# Side-chain swaps in a nanobody against ribosomal protein uS15

The target was small ribosomal subunit protein uS15 from Thermomicrobium roseum.

Target sequence: MALYKAQKAAIIEQFRQHENDTGSTEVQVALLTERINILTEHLREHKHDYHSRRGLMKLVGQRRRLLRYLKRTDAQRYQALIQRLGLRG

Starting nanobody, numbered sequentially along the chain: QWQLVESGGGLVQAGGSLRLSCTASGFSIRFRILGWYRQTAGNEREWVAVISISGFTLYADSVKGRFTISRDNAKNTVYLQMNSLKPEDTAVYYCTATGRRGPYDWGDHYWGQGTPVTVSS

Structure prediction before any mutation:
Amino acid sequence: MALYKAQKAAIIEQFRQHENDTGSTEVQVALLTERINILTEHLREHKHDYHSRRGLMKLVGQRRRLLRYLKRTDAQRYQALIQRLGLRG
Amino acid sequence: QWQLVESGGGLVQAGGSLRLSCTASGFSIRFRILGWYRQTAGNEREWVAVISISGFTLYADSVKGRFTISRDNAKNTVYLQMNSLKPEDTAVYYCTATGRRGPYDWGDHYWGQGTPVTVSS
Repeated sequence: MALYKAQKAAIIEQFRQHENDTGSTEVQVALLTERINILTEHLREHKHDYHSRRGLMKLVGQRRRLLRYLKRTDAQRYQALIQRLGLRG
Repeated sequence: QWQLVESGGGLVQAGGSLRLSCTASGFSIRFRILGWYRQTAGNEREWVAVISISGFTLYADSVKGRFTISRDNAKNTVYLQMNSLKPEDTAVYYCTATGRRGPYDWGDHYWGQGTPVTVSS
């Protein structure tokens, strides 16, 4: 198994809400957060990579929408998720 | 030049423990996915463990509960703690780190030379 695929599986396992969960809000936010962190660090060294900056903005927007949805529908899950990922409440 | 150097392998009795270390030079592990693979004679390399950039881990079913991967970014080192060793764990163990192809894509680019582990009954 390629290391990148194994890493995604690690994130899915850590944030799944039940054994068969591969796409819950928590899993999706966790996967987006890892990608956002990678792009953020890349852009610190590559400040004029406008393609990657646009990509980062899209990922941040996607995560924001999922977090807003979760906060509206299940505030306890929302609070647990942002605490675990170190996100601002 | 870059280098990944494994250490800590050797001969151990079944039920024993070993801690493998892998230290990088020439690049930082801080923003890289790290893993361990192993290979027995006549077989393809098999994935053993992964640790994400943020520290999330996953293990092959054959080692789950017995092996622990960890990273120390300050020492530029990844570890594999191997407990309750069995003869079937006998292999050459390789550490690996992702290289960077671009901001969206990580390939397996850096490999160590391997450290042999022999578990006798």

None of these binders was made or assayed; structures and outcomes alike are computed predictions.

1. The first mutant carried two swaps in CDR3, Thr98 to Leu and Arg100 to Tyr. It was predicted to bind more avidly than the starting design, which served as the initial reference. Thr98 had rested against target Leu3, whereas Leu98 met target Tyr4. Arg100 had only grazed target His46, but Tyr100 lay against Ile38, Leu39 and His42 on a target helix. Binder Tyr37 also gained a hydrogen bond to the backbone of target Leu3. Covering the largely nonpolar helical patch may have helped, although neither swap was tried alone. The mutant became the reference.

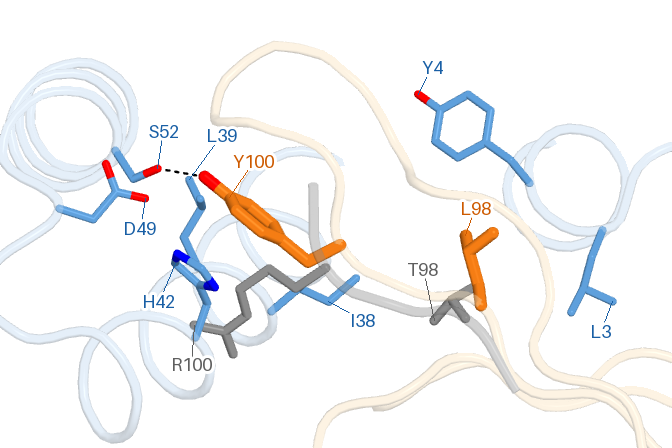
Thr98 to Leu and Arg100 to Tyr, with the old binder laid onto the new pose, old side chains in gray, new ones in orange, and target residues including Leu3, Tyr4, Ile38, Leu39 and His42 in blue. These views use one predicted model apiece and draw its polar contacts as dashes; a bond that most other predictions lack is treated as absent in the text.

2. Ile33 to Glu in CDR1 was combined with Leu58 to Glu in CDR2. In predicted binding, this mutant was severely impaired. Ile33 had contacted target Leu3, Gln7 and Ile38, and Leu58 had covered target Ala9 and Ala10. The mutant could not be placed reliably on the target, so its contacts were unknown. Burying a carboxylate against nonpolar groups is costly, and either swap could have incurred that cost. Both were discarded.

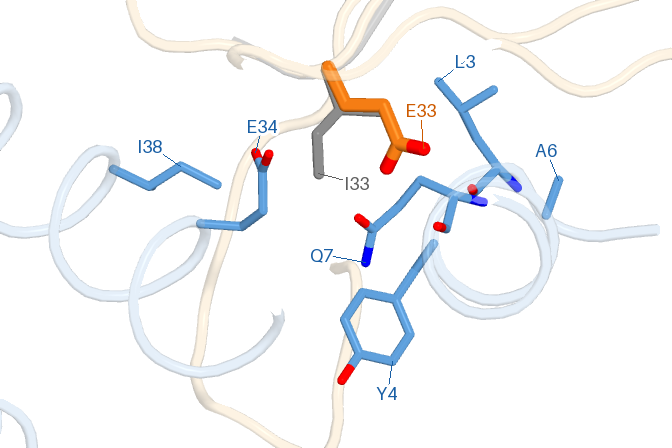
Ile33 to Glu, with the mutant laid onto the earlier design's pose, near target Leu3, Gln7, Glu34 and Ile38.

3. The next swap was Tyr100 to Ile in CDR3. This change was computed to help binding greatly. Isoleucine touched the same target residues as tyrosine, namely Ile38, Leu39 and His42, so the contacts alone did not explain the gain. A compact aliphatic side chain may have fitted the patch more closely than a long ring with a polar tip. The new reference carried Leu98 and Ile100.

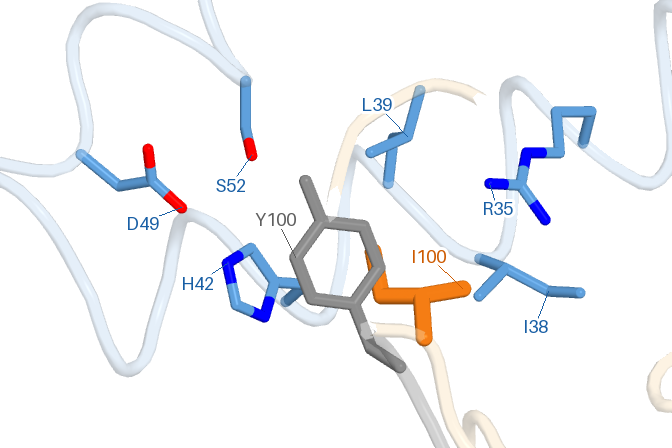
Tyr100 to Ile beside target Ile38, Leu39 and His42.

4. Thr57 to Ala and Leu58 to Phe were introduced together into CDR2. They gave a predicted affinity that was badly compromised. Thr57 had brushed target Ala10, and Ala57 made no consistent contact. Leu58 had lain over target Ala9 and Ala10, while Phe58 met Ala10, Ile11 and Gln14. Since binder Phe56 already occupied target Ile11 and Gln14, a second ring may have crowded that site, though the loss of threonine could also have mattered. The reference was retained.

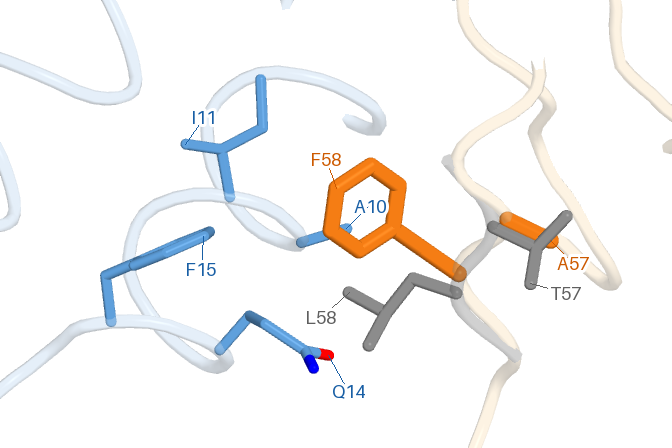
Thr57 to Ala and Leu58 to Phe near target Ala10, Ile11, Gln14 and Phe15, with the old binder laid onto the new pose.

5. The binder with Ile53 to Val in CDR2 was expected to bind about as avidly as the reference. Ile53 had contacted target Glu34, Asn37 and Ile38. The shorter valine kept only the packing with Ile38, but its backbone still formed a hydrogen bond to Glu34. That bond, which does not require a long side chain, may have mattered more than the lost packing. Ile53 stayed in the reference.

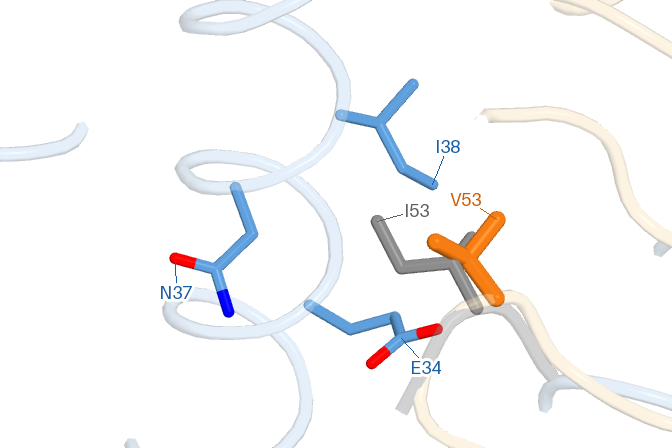
Ile53 to Val beside target Glu34, Asn37 and Ile38.

6. Ile33 to Trp was paired with Gly35 to Asp in CDR1. The mutant's modelled binding was greatly impaired. Ile33 had fitted against target Leu3 and Gln7, with Gly35 just within reach of Leu3. No dependable arrangement of the new complex emerged. The indole may have been too large for the space, or the aspartate may have put a charge beside the target's leucine. Neither swap was kept.

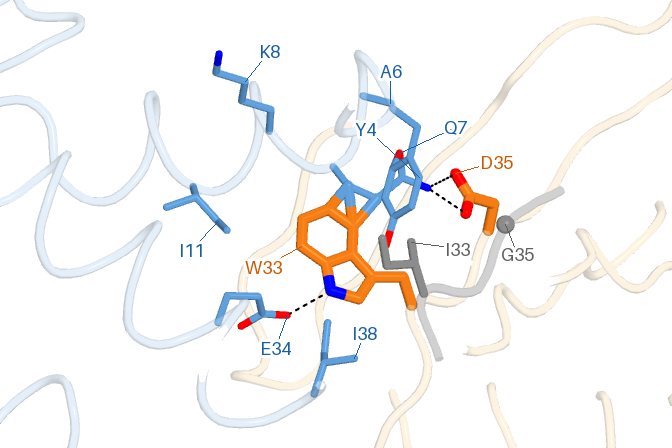
Ile33 to Trp and Gly35 to Asp, with target residues including Tyr4, Gln7, Glu34 and Ile38.

7. Leu34 to Met in CDR1 accompanied Phe56 to Ile in CDR2. Together they were predicted to be roughly neutral for binding. Binder residue 34 made only marginal contact with target Leu3 in either form. Phe56 had covered target Ile11, Gln14 and Phe15, whereas Ile56 covered Ala10, Ile11 and Gln14. Hydrogen bonds to target Glu34 from binder Ser52 and the Ser54 backbone disappeared, with no evident net penalty. An aliphatic group could apparently stand in for the ring, but the reference was left unchanged.

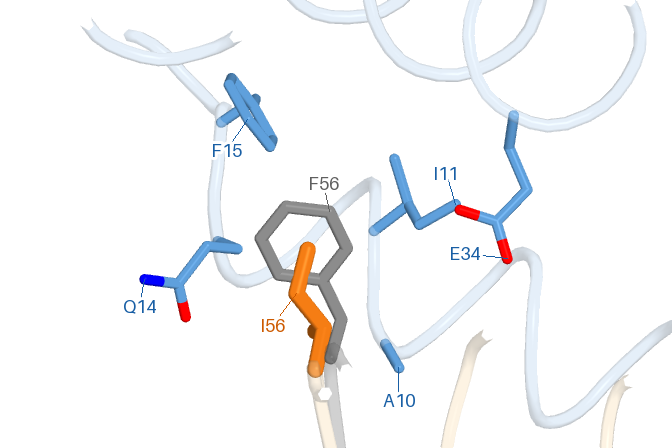
Phe56 to Ile with target Ala10, Ile11, Gln14, Phe15 and Glu34.

8. Introduced into CDR3, Thr96 to Ile and Leu98 to Phe gave a computed affinity that was sharply reduced. Thr96 had lightly touched target Leu3, and Leu98 had sat against both Leu3 and Tyr4. The mutant's position on the target was too uncertain to assign contacts. Both swaps added bulk near the target's N-terminus, which suggested that room there was limited even for hydrophobic groups. The pair was dropped.

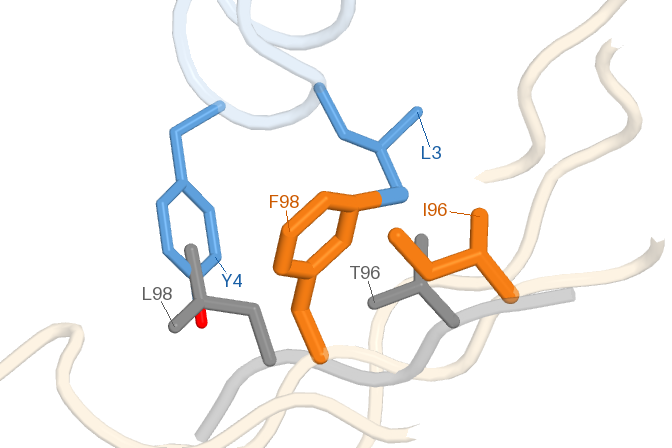
Thr96 to Ile and Leu98 to Phe with target Leu3 and Tyr4.

9. The binder with Trp106 to Gln in CDR3 was expected to bind less avidly than the reference. Tryptophan had spanned target Tyr4, Arg35 and Ile38, while glutamine reached only Tyr4. Binder Ile100 exchanged target Leu39 and His42 for Tyr4, and binder Pro103 lost target His51. The broad indole probably both bridged two target helices and supported the surrounding loop. Trp106 was retained.

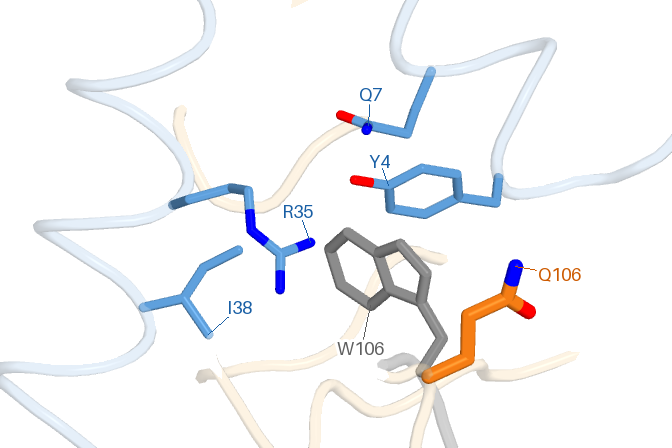
Trp106 to Gln among target Tyr4, Gln7, Arg35 and Ile38.

10. Another CDR3 mutant carried Gly102 to Tyr. Its predicted binding was heavily impaired. Glycine had only skimmed target Arg35, Leu39 and Ser52. Tyrosine lay against target Leu39, Ser52, Gly55 and Leu59 and added a backbone hydrogen bond to Ser52. However, binder Ile100 lost target Leu39 and His42, and binder Pro103 lost target Ser52. The ring seemed to gain its contacts at the expense of more useful ones, perhaps because the loop needed glycine's small size or backbone freedom. The swap was rejected.

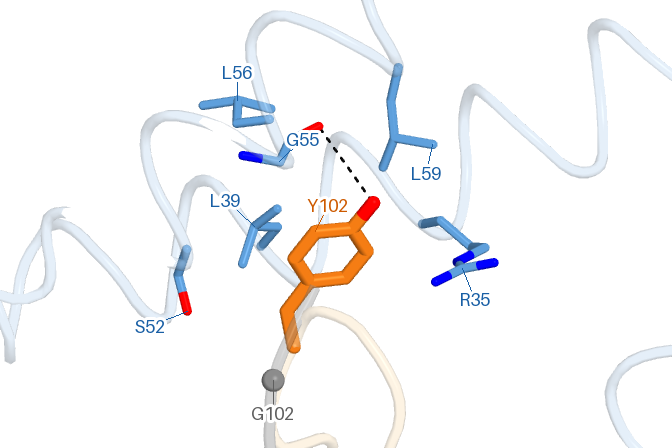
Gly102 to Tyr near target Leu39, Ser52, Gly55 and Leu59.

11. Pro103 to Ala and Trp106 to Tyr were combined in CDR3. The change was computed to hurt binding. Pro103 had contacted target Leu39, His51, Ser52 and Gly55; alanine kept only Gly55 and the backbone hydrogen bond to target Arg35. Tyr106, like the earlier glutamine, held target Tyr4 but lost Arg35 and Ile38. Binder Ile100 traded target His42 for Arg35, and binder Thr96 settled against target Leu3. The smaller side chains probably covered the target less well, though their separate costs were unknown. Neither was carried forward.

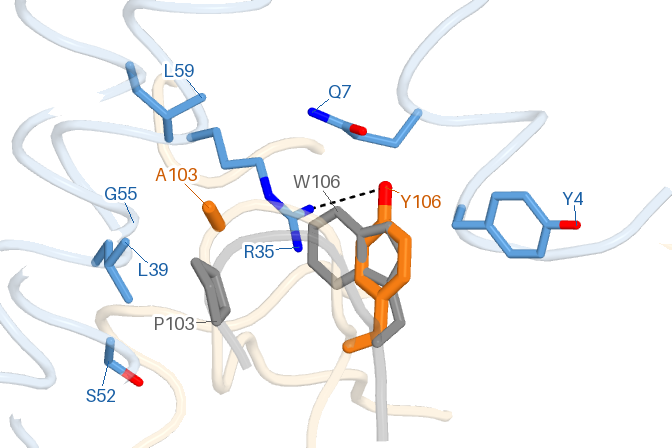
Pro103 to Ala and Trp106 to Tyr near target Tyr4, Arg35, Leu39, Ser52 and Gly55.

12. Placed in CDR3, Asp105 to Pro gave a predicted affinity that was severely compromised. Aspartate had made only glancing contact with target Arg35. Proline met target Tyr4, and binder Thr96 closed on target Leu3. Meanwhile binder Pro103 lost its backbone hydrogen bond to target Arg35 and its packing with Ser52 and Gly55. Proline restricts the backbone and lacks an amide hydrogen, so it may have bent the loop out of a favorable shape. Asp105 remained.

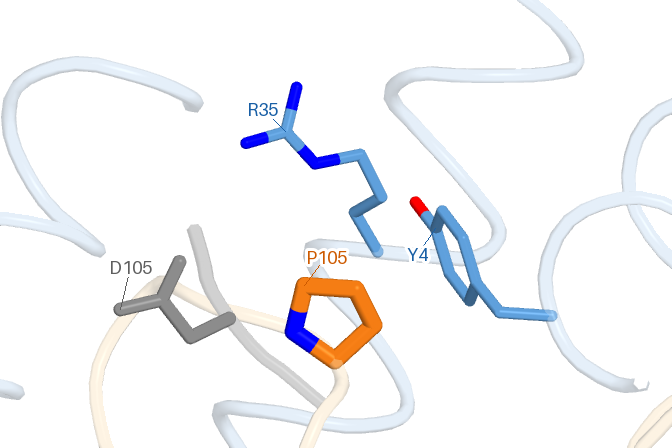
Asp105 to Pro beside target Tyr4 and Arg35.

13. The binder with Phe31 to Ser in CDR1 was expected to bind more avidly than the reference. Phenylalanine had leaned on target Glu41 and His42, while serine touched only Glu41. In CDR2, binder Ser52 gained packing with target Glu34, and binder Ser54 gained a hydrogen bond to target Asn37. A small polar residue plausibly suited the charged surface better and allowed the neighboring loop to settle. Ser31 joined Leu98 and Ile100 in the reference.

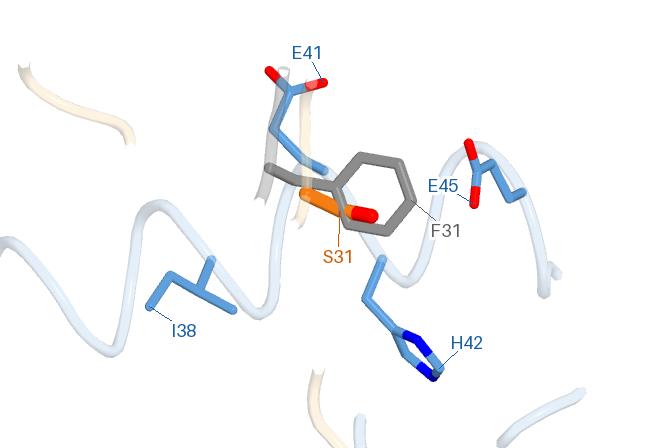
Phe31 to Ser near target Ile38, Glu41, His42 and Glu45.

14. Phe56 to Lys was paired with Leu58 to Phe in CDR2. In modelled binding, the mutant was much impaired. Phe56 had covered target Ile11, Gln14 and Phe15, and Leu58 had covered target Ala9 and Ala10. The mutant yielded no trustworthy binding geometry. Lysine may have brought charge onto a mostly nonpolar patch, but Phe58 had also appeared in the unfavorable fourth mutant, so either swap could have been responsible. Both were set aside.

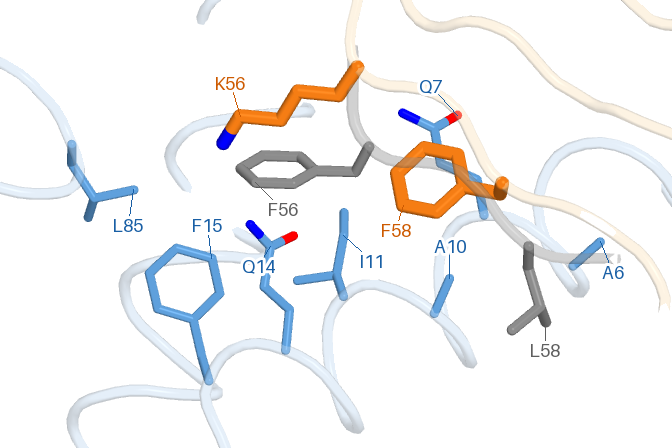
Phe56 to Lys and Leu58 to Phe with target Ala10, Ile11, Gln14 and Phe15.

15. Ile33 to Asn was tried alone in CDR1. The swap was predicted to hurt binding greatly. Isoleucine had contacted target Leu3 and Gln7; asparagine kept Gln7, lost Leu3 and formed a hydrogen bond to target Glu34. Binder Ser52 lost both its hydrogen bond and its packing with that glutamate, and binder Phe56 lost target Ile11, although binder Leu98 gained target Tyr4. The new polar bond apparently displaced an existing one while sacrificing hydrophobic contact. Ile33 was kept.

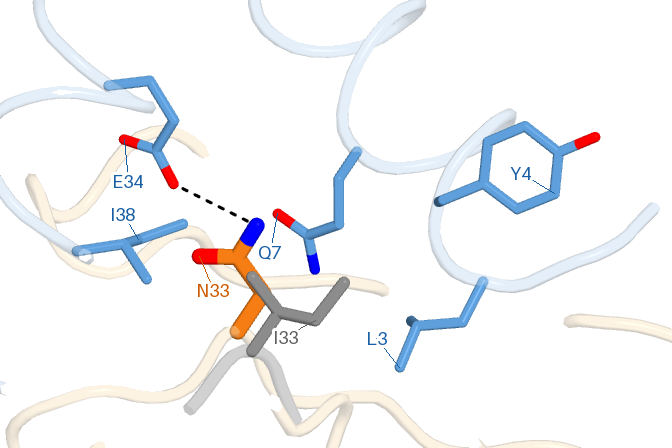
Ile33 to Asn among target Leu3, Tyr4, Gln7, Glu34 and Ile38.

16. Introduced together, Arg30 to Val in CDR1 and Phe56 to Trp in CDR2 gave a computed affinity far below that of the reference. Binder residue 30 scarcely reached target Glu41 in either form. Trp56 kept the contacts with target Gln14 and Phe15, but left Ile11 and extended to Arg84 and Leu85. The larger ring may have fitted poorly over Ile11, though removing a positive charge near Glu41 could also have contributed. Neither swap was adopted.

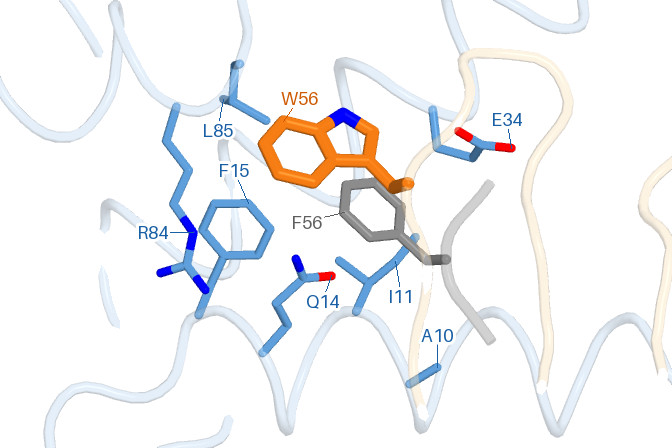
Phe56 to Trp near target Ile11, Gln14, Phe15, Arg84 and Leu85.

The best design overall was the thirteenth mutant, which differed from the start by Phe31 to Ser, Thr98 to Leu and Arg100 to Ile. It was predicted to bind far better than the starting nanobody, and its interface was modelled with confidence.

Final sequence: QWQLVESGGGLVQAGGSLRLSCTASGFSIRSRILGWYRQTAGNEREWVAVISISGFTLYADSVKGRFTISRDNAKNTVYLQMNSLKPEDTAVYYCTALGIRGPYDWGDHYWGQGTPVTVSS

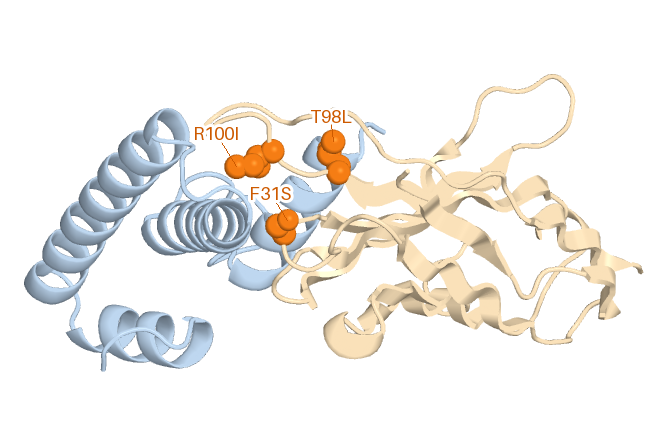
The whole final complex, with the target in pale blue, the binder in pale orange, and the Ser31, Leu98 and Ile100 side chains as orange spheres.

Against this target, the predictions favored hydrophobic side chains of matched size. Binder Ile100 suited target Ile38, Leu39 and His42, while binder Ile33 and Leu98 gathered around target Leu3. Binder Leu58 covered target Ala9 and Ala10, and binder Phe56 covered target Ile11, Gln14 and Phe15, with isoleucine apparently tolerated in its place. In CDR3, the models preferred a broad Trp106 across target Tyr4 and Ile38, and a loop that retained Gly102, Pro103 and Asp105.

At the polar part of the site, the predictions favored a small Ser31 beside target Glu41, and the best design had hydrogen bonds from binder residues 52 to 54 to target Glu34 and Asn37. They argued against a polar residue at binder position 33 and against swaps that gained local contacts while dislodging their neighbors. On the weaker evidence of paired swaps, they also disfavored charge at binder positions 35, 56 and 58, and added bulk at 33, 56, 58, 96 and 98.